The target is a spore coat protein from Bacillota.

Target sequence: MPTSNKINDQILTGVMLNEHKFVASMLTNSILEAADERLRRDYQNMLNACLGHQKQIFDFMAQKGWYQPTTASQQEISQAQRMLSQMQLQTP

Starting binder sequence: MAFEFDFGRYDLDGDDRSALLRLMAALAYRDLQLFEEFAKNSDDPELLRSFRDHIQTMYRDYRANGPDDDDDDPDVRRVERAVERVLREA

All structures and binding effects here are model predictions, and experiments could show something different.

## Trial 1: Positions 1 and 50

What does M1Y/S50W do to the starting binder, our first baseline? Its M1 is a loop residue with no steady target contact, while S50, in helix 2, rests against the target's F60.

Result: Predicted binding is about the same, and the baseline stays. Y1 finds no steady partner. W50 reaches the target's M16, Q56, I57 and F60, while the binder's F51 loses touch with T13. More contact does not automatically bring a gain.

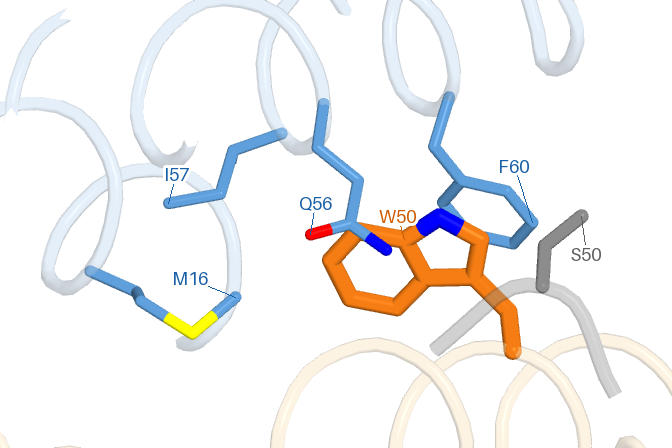
S50W with target M16, Q56, I57 and F60, showing the old side chain in gray, the new one in orange and target residues in blue. Only one of the repeated predictions is pictured each time, with dashes for its possible hydrogen bonds; only those that persist from model to model count as bonds in the text.

## Trial 2: Position 38

The binder's F38, in helix 1, packs against the target's D9 and L12. How does F38M fare?

Result: The mutant is a better predicted binder and becomes the baseline. M38 keeps target L12 and trades D9 for T13. A flexible methionine may fit this spot more easily than a rigid ring beside a charged aspartate.

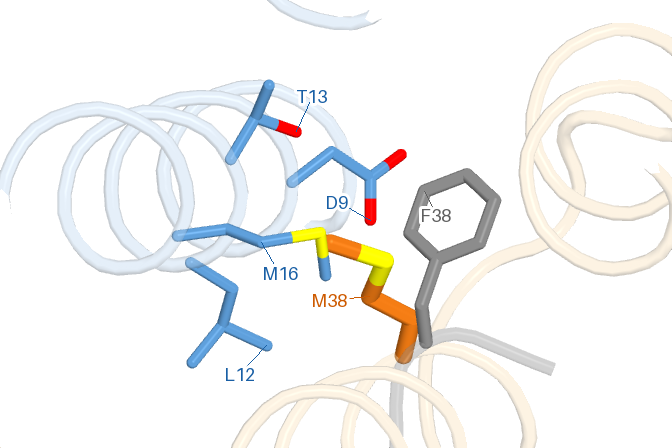
F38M with target D9, L12, T13 and M16.

## Trial 3: Positions 12 and 50

The binder's loop residue L12 lies against the target's M26 and S30, and its S50 against F60. What happens with L12N/S50T?

Result: The pair is predicted to bind better, and both mutations are carried forward. N12 hydrogen-bonds to the target's Y43. T50 stays on F60, and the binder's E46 and F51 pick up F60 and I57, respectively. Either the new polar contact or snugger packing along helix 2 could be responsible.

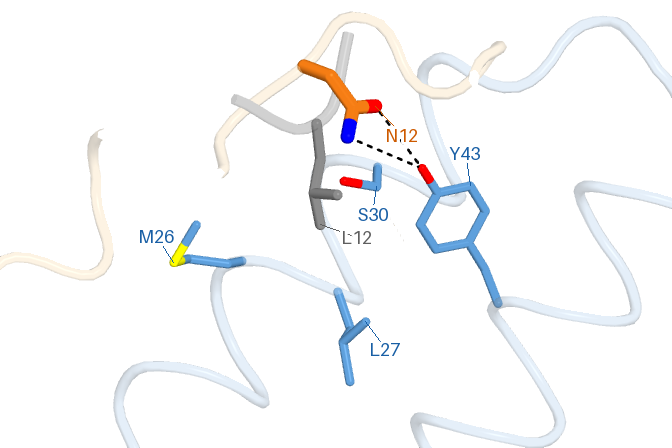
L12N with target M26, L27, S30 and Y43.

## Trial 4: Positions 13 and 20

Binder D13 is in a loop with no steady target contact, while L20, in helix 1, packs against target D42, Y43 and M46. Does D13N/L20M change anything?

Result: By the model, binding is about as likely as before, so neither is kept. N13 grazes the target's E33, and M20 exchanges D42 for L27. The backbone of binder G14 and D16 also hydrogen-bonds to Y43. Methionine seems an adequate hydrophobic substitute for leucine.

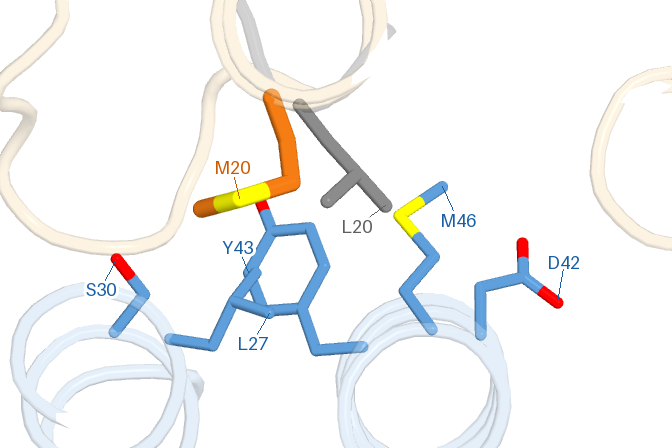
L20M with target L27, S30, D42, Y43 and M46.

## Trial 5: Positions 39 and 54

In helix 2, binder H54 packs against target H53 and I57 and hydrogen-bonds to Q56. A39, in helix 1, has no steady target contact. What comes of A39V/H54L?

Result: This design is more likely to bind, by the model, and takes over as the baseline. L54 packs against Q56 and I57 without the hydrogen bond, while V39 stays off the target. Leucine plausibly suits the nonpolar I57, though an indirect contribution from V39 cannot be excluded.

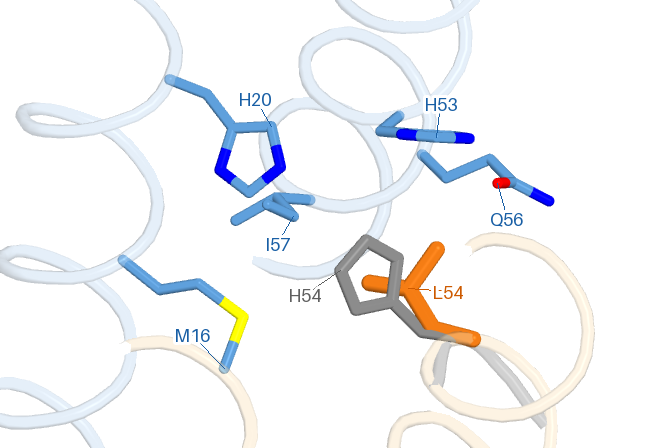
H54L with target M16, H20, H53, Q56 and I57.

## Trial 6: Position 50

Binder T50 sits against the target's F60. What if T50V replaces its hydroxyl with a methyl group?

Result: The prediction hardly moves, and T50 stays. The similarly shaped valine also packs on F60, suggesting that the hydroxyl is dispensable.

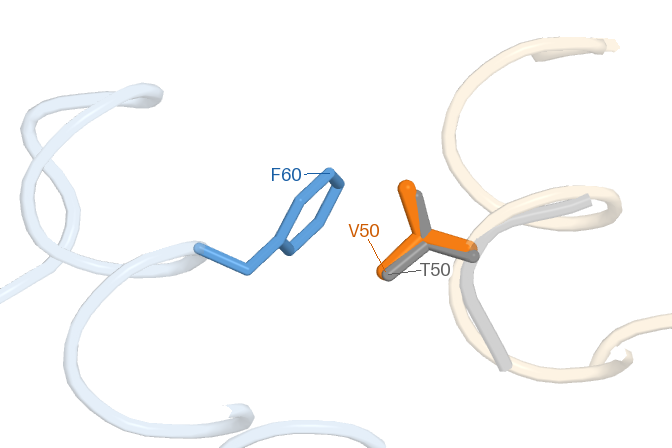
T50V with target F60.

## Trial 7: Position 4

The binder's E4 is a loop residue without a steady target partner. Does shortening it with E4D matter?

Result: It is an equally good predicted binder, and the baseline holds. D4 keeps the charge and likewise makes no lasting contact.

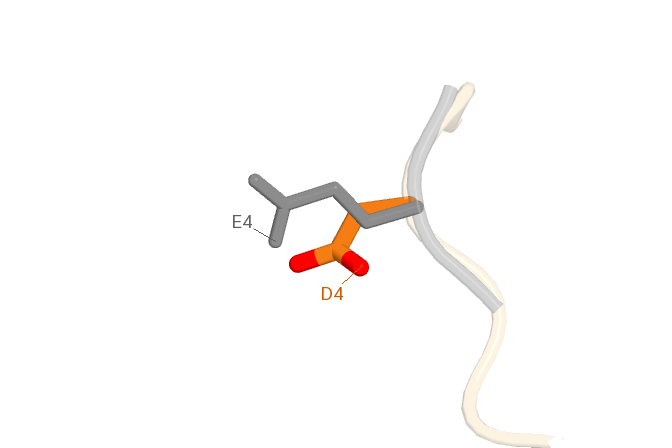
E4D, with no target residue close enough to draw.

## Trial 8: Position 31

In helix 1, binder D31 packs against target M16 and hydrogen-bonds to H20. What does the same kind of swap in reverse, D31E, do here?

Result: The mutant is predicted to bind far worse and is dropped. E31 touches M16 and H20, but the hydrogen bond is gone and its charge lies near the target's E19. The extra carbon probably pushes the carboxylate out of bonding position and toward a like charge.

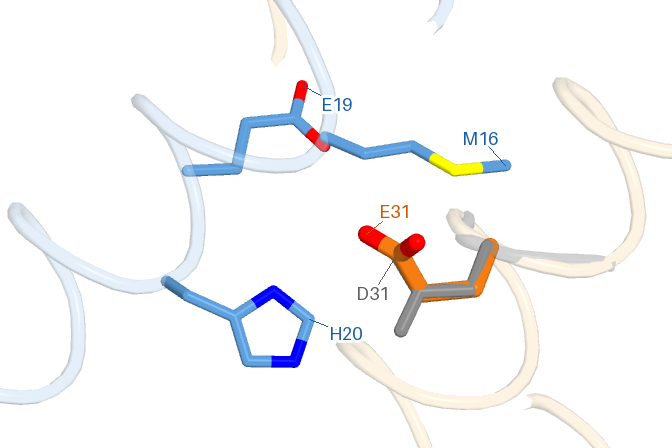
D31E with target M16, E19 and H20, the old binder laid onto the new pose.

## Trial 9: Position 42

Binder S42, in the loop between helices 1 and 2, hydrogen-bonds to the target's D9. How does S42E compare?

Result: It makes a much poorer predicted binder, so S42 stays. E42 presses a negative charge against D9 where serine offered a hydrogen bond donor. Binder M38 also loses target T13, and binder E46 loses its salt bridge to K64, so the repulsion may unsettle the surrounding interface.

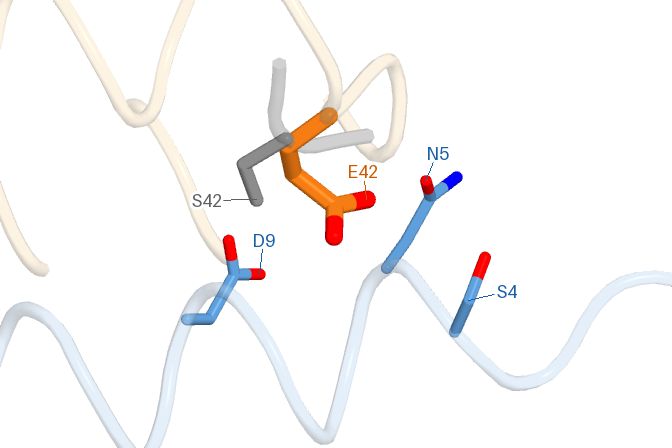
S42E with target S4, N5 and D9.

## Trial 10: Positions 30 and 62

Binder R30, in helix 1, forms a salt bridge with target E19, and Y62, in helix 2, packs against M46. What is the effect of R30M/Y62W?

Result: The model makes this design less likely to bind, and both mutations are discarded. M30 still touches E19 but cannot pair with its charge. W62 has no steady contact, and binder N65 loses target N45. The missing salt bridge, the missing packing or both could explain the decline.

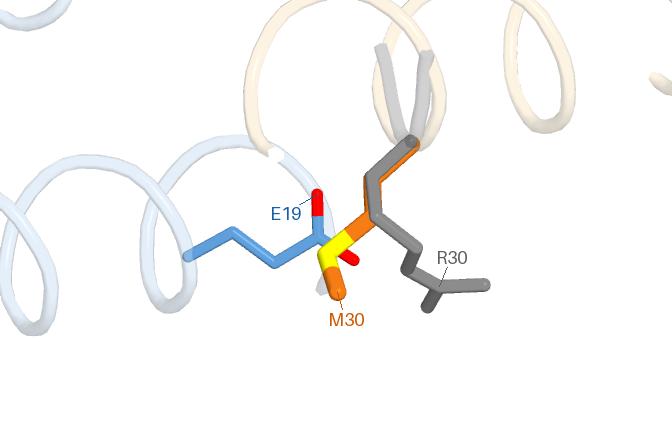
R30M with target E19, the old binder laid onto the new pose.

## Trial 11: Positions 11 and 48

The binder's loop residue D11 leans on target M26, while L48, in helix 2, has no steady target contact. Where does D11A/L48I lead?

Result: Predicted binding is essentially unchanged, as is the baseline. A11 only brushes M26, and I48 stays clear of the target. Binder F7 now reaches M26, perhaps making up the difference.

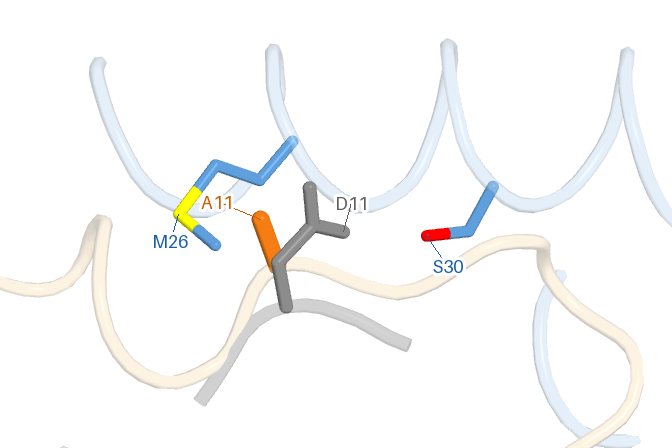
D11A with target M26 and S30.

## Trial 12: Position 35

Binder F35, in helix 1, just grazes the target's M16. What does F35Y bring?

Result: The mutant is predicted to bind about as well and is not adopted. Y35 touches M16 just as lightly, and its hydroxyl finds no target partner.

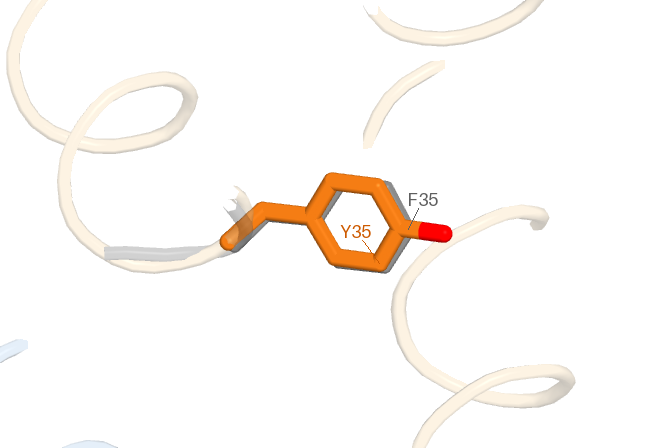
F35Y, with no target residue close enough to draw.

## Trial 13: Positions 1 and 71

In this baseline, binder M1 brushes target L12, and the loop residue D71 has no steady contact. Does M1S/D71R shift the prediction?

Result: Binding looks no more or less likely to the model, and neither is retained. Neither S1 nor R71 settles on the target, which probably explains why even a charge reversal goes unnoticed.

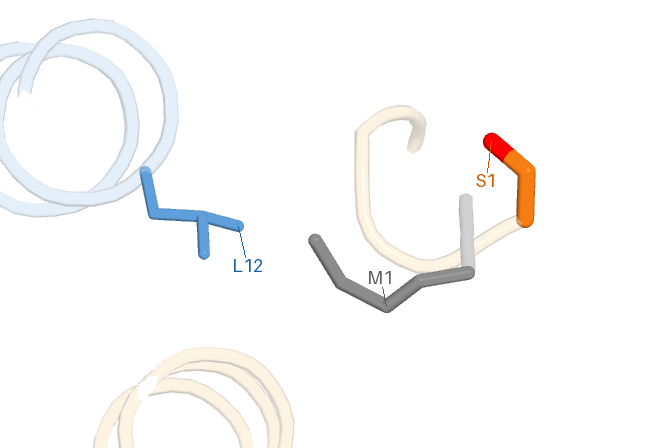
M1S with target L12.

## Trial 14: Positions 7 and 20

The binder's loop residue F7 packs against target E19, F22 and V23, and its L20 against D42, Y43 and M46. What follows from F7M/L20Y?

Result: This is a poorer predicted binder, and the baseline stands. The pose shifts, leaving M7 loosely near target S30, E33, A34 and L39. Y20 keeps D42 and M46 but loses Y43, and binder R17 loses its salt bridge to D42. Removing the F7 ring or crowding position 20 could each have displaced the binder.

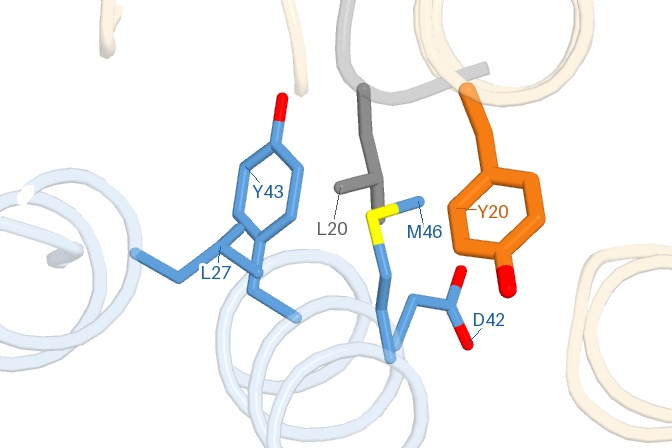
L20Y with target L27, D42, Y43 and M46.

## Trial 15: Position 41

Binder N41, in helix 1, makes only glancing contact with target N5. How does N41T do?

Result: Predicted binding stays level, so N41 remains. T41 skims the target's N-terminal stretch, including P2, S4 and L12, apparently too lightly to matter.

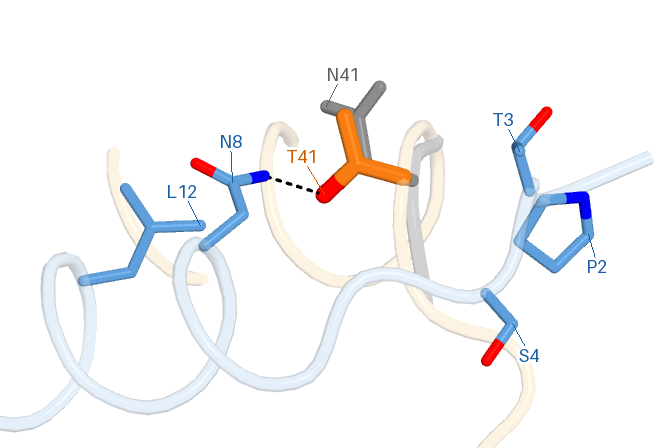
N41T with target P2, T3, S4, N8 and L12.

## Trial 16: Position 40

Binder K40, in helix 1, has no steady target partner. Does K40R make a difference?

Result: The two are comparable predicted binders, and K40 stays. R40 also lacks a partner. Elsewhere, binder F7 reaches target M26 and binder D16 engages L39 and Y43, without evident benefit.

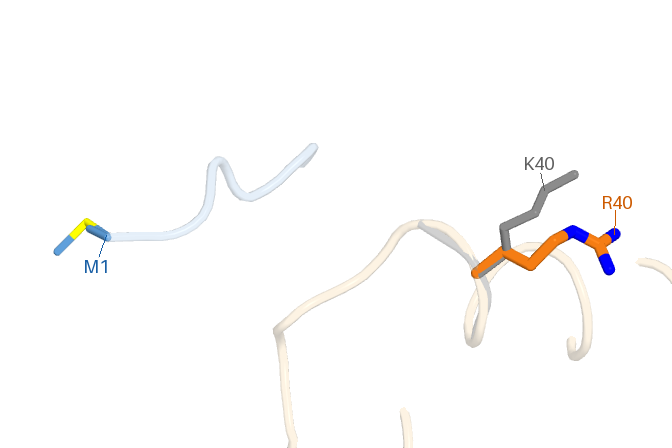
K40R with target M1.

## Trial 17: Position 46

In helix 2, binder E46 packs against target F60, hydrogen-bonds to Q63 and forms a salt bridge with K64. What happens with E46D?

Result: The mutant is predicted to bind much as before, and the baseline is kept. The shorter D46 only brushes F60 and K64, losing both polar bonds. The contacts alone do not explain this tolerance, though exposed polar bonds often contribute little because water competes for them.

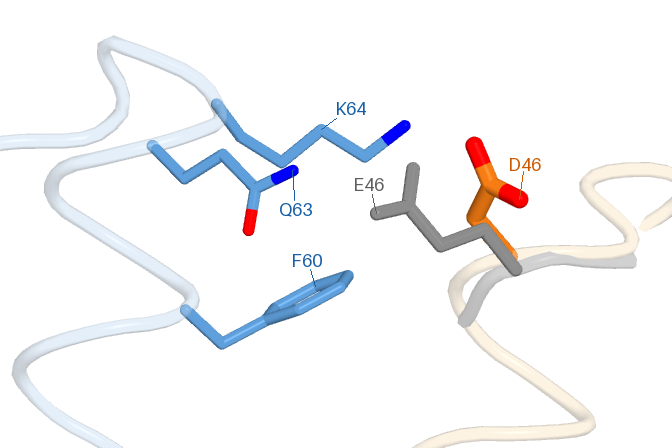
E46D with target F60, Q63 and K64.

## Trial 18: Positions 12 and 40

Binder N12 hydrogen-bonds to target Y43, while K40 has no steady contact. What does N12K/K40R do?

Result: The model sees about the same chance of binding, and neither mutation is kept. K12 grazes target S30 and E33, and R40 stays unengaged. Y43 now hydrogen-bonds to the backbone of binder D16, which may stand in for the lost asparagine bond.

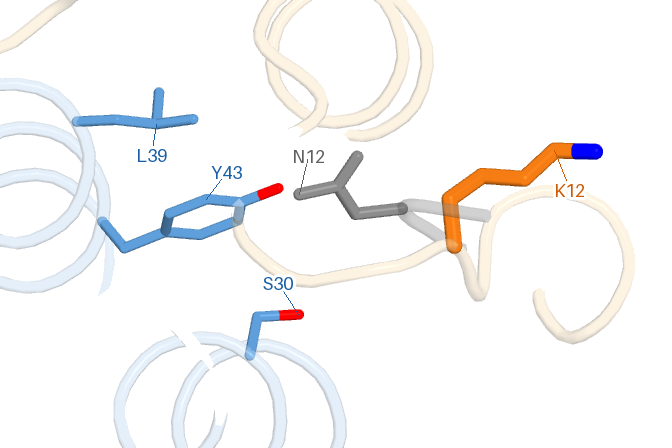
N12K with target S30, L39 and Y43.

## What the target wants

The best design carries L12N/F38M/A39V/S50T/H54L. It is predicted to bind far better than the starting binder, with a confidently modelled interface.

Final sequence: MAFEFDFGRYDNDGDDRSALLRLMAALAYRDLQLFEEMVKNSDDPELLRTFRDLIQTMYRDYRANGPDDDDDDPDVRRVERAVERVLREA

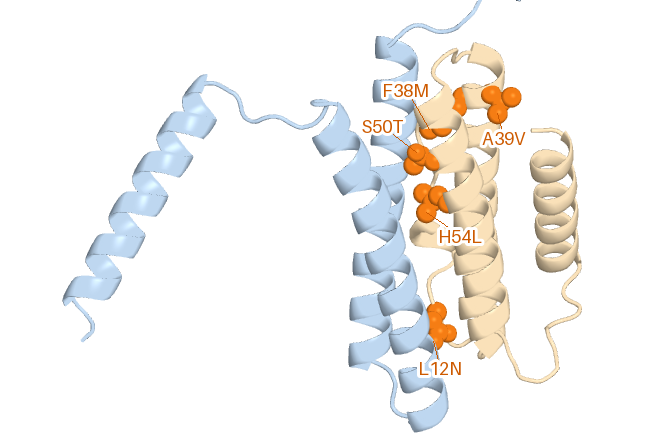
The final complex, with the target in pale blue, the binder in pale orange and the side chains that differ from the start as orange spheres.

The predictions favor nonpolar side chains along the target's helices. Binder F7 covers target F22 and V23, while binder L20, L23, M24 and L27 line the surface formed by V23, M26, L27, Y43 and M46. Binder L47, F51 and L54 cover the patch around target I57 and F60. Many of these were never mutated, so their importance is inferred from the structure.

Methionine at binder position 38, against target L12 and T13, is the only gain traced to a single mutation. Asparagine at 12, valine at 39, threonine at 50 and leucine at 54 arrived in pairs, so their individual contributions are uncertain. Valine serves as well as threonine at 50, and lysine is tolerated at 12.

The clearest polar preferences are a short aspartate at binder position 31 to bond with target H20, and a small hydrogen bond donor such as serine at 42 for target D9. Placing glutamate at either position, near target E19 or D9, causes the largest predicted losses. The predictions also favor keeping binder R30 with Y62, and F7 with L20, although each pair was changed together. Mutations at peripheral binder positions such as 1, 4, 35, 40, 41 and 71 offer little.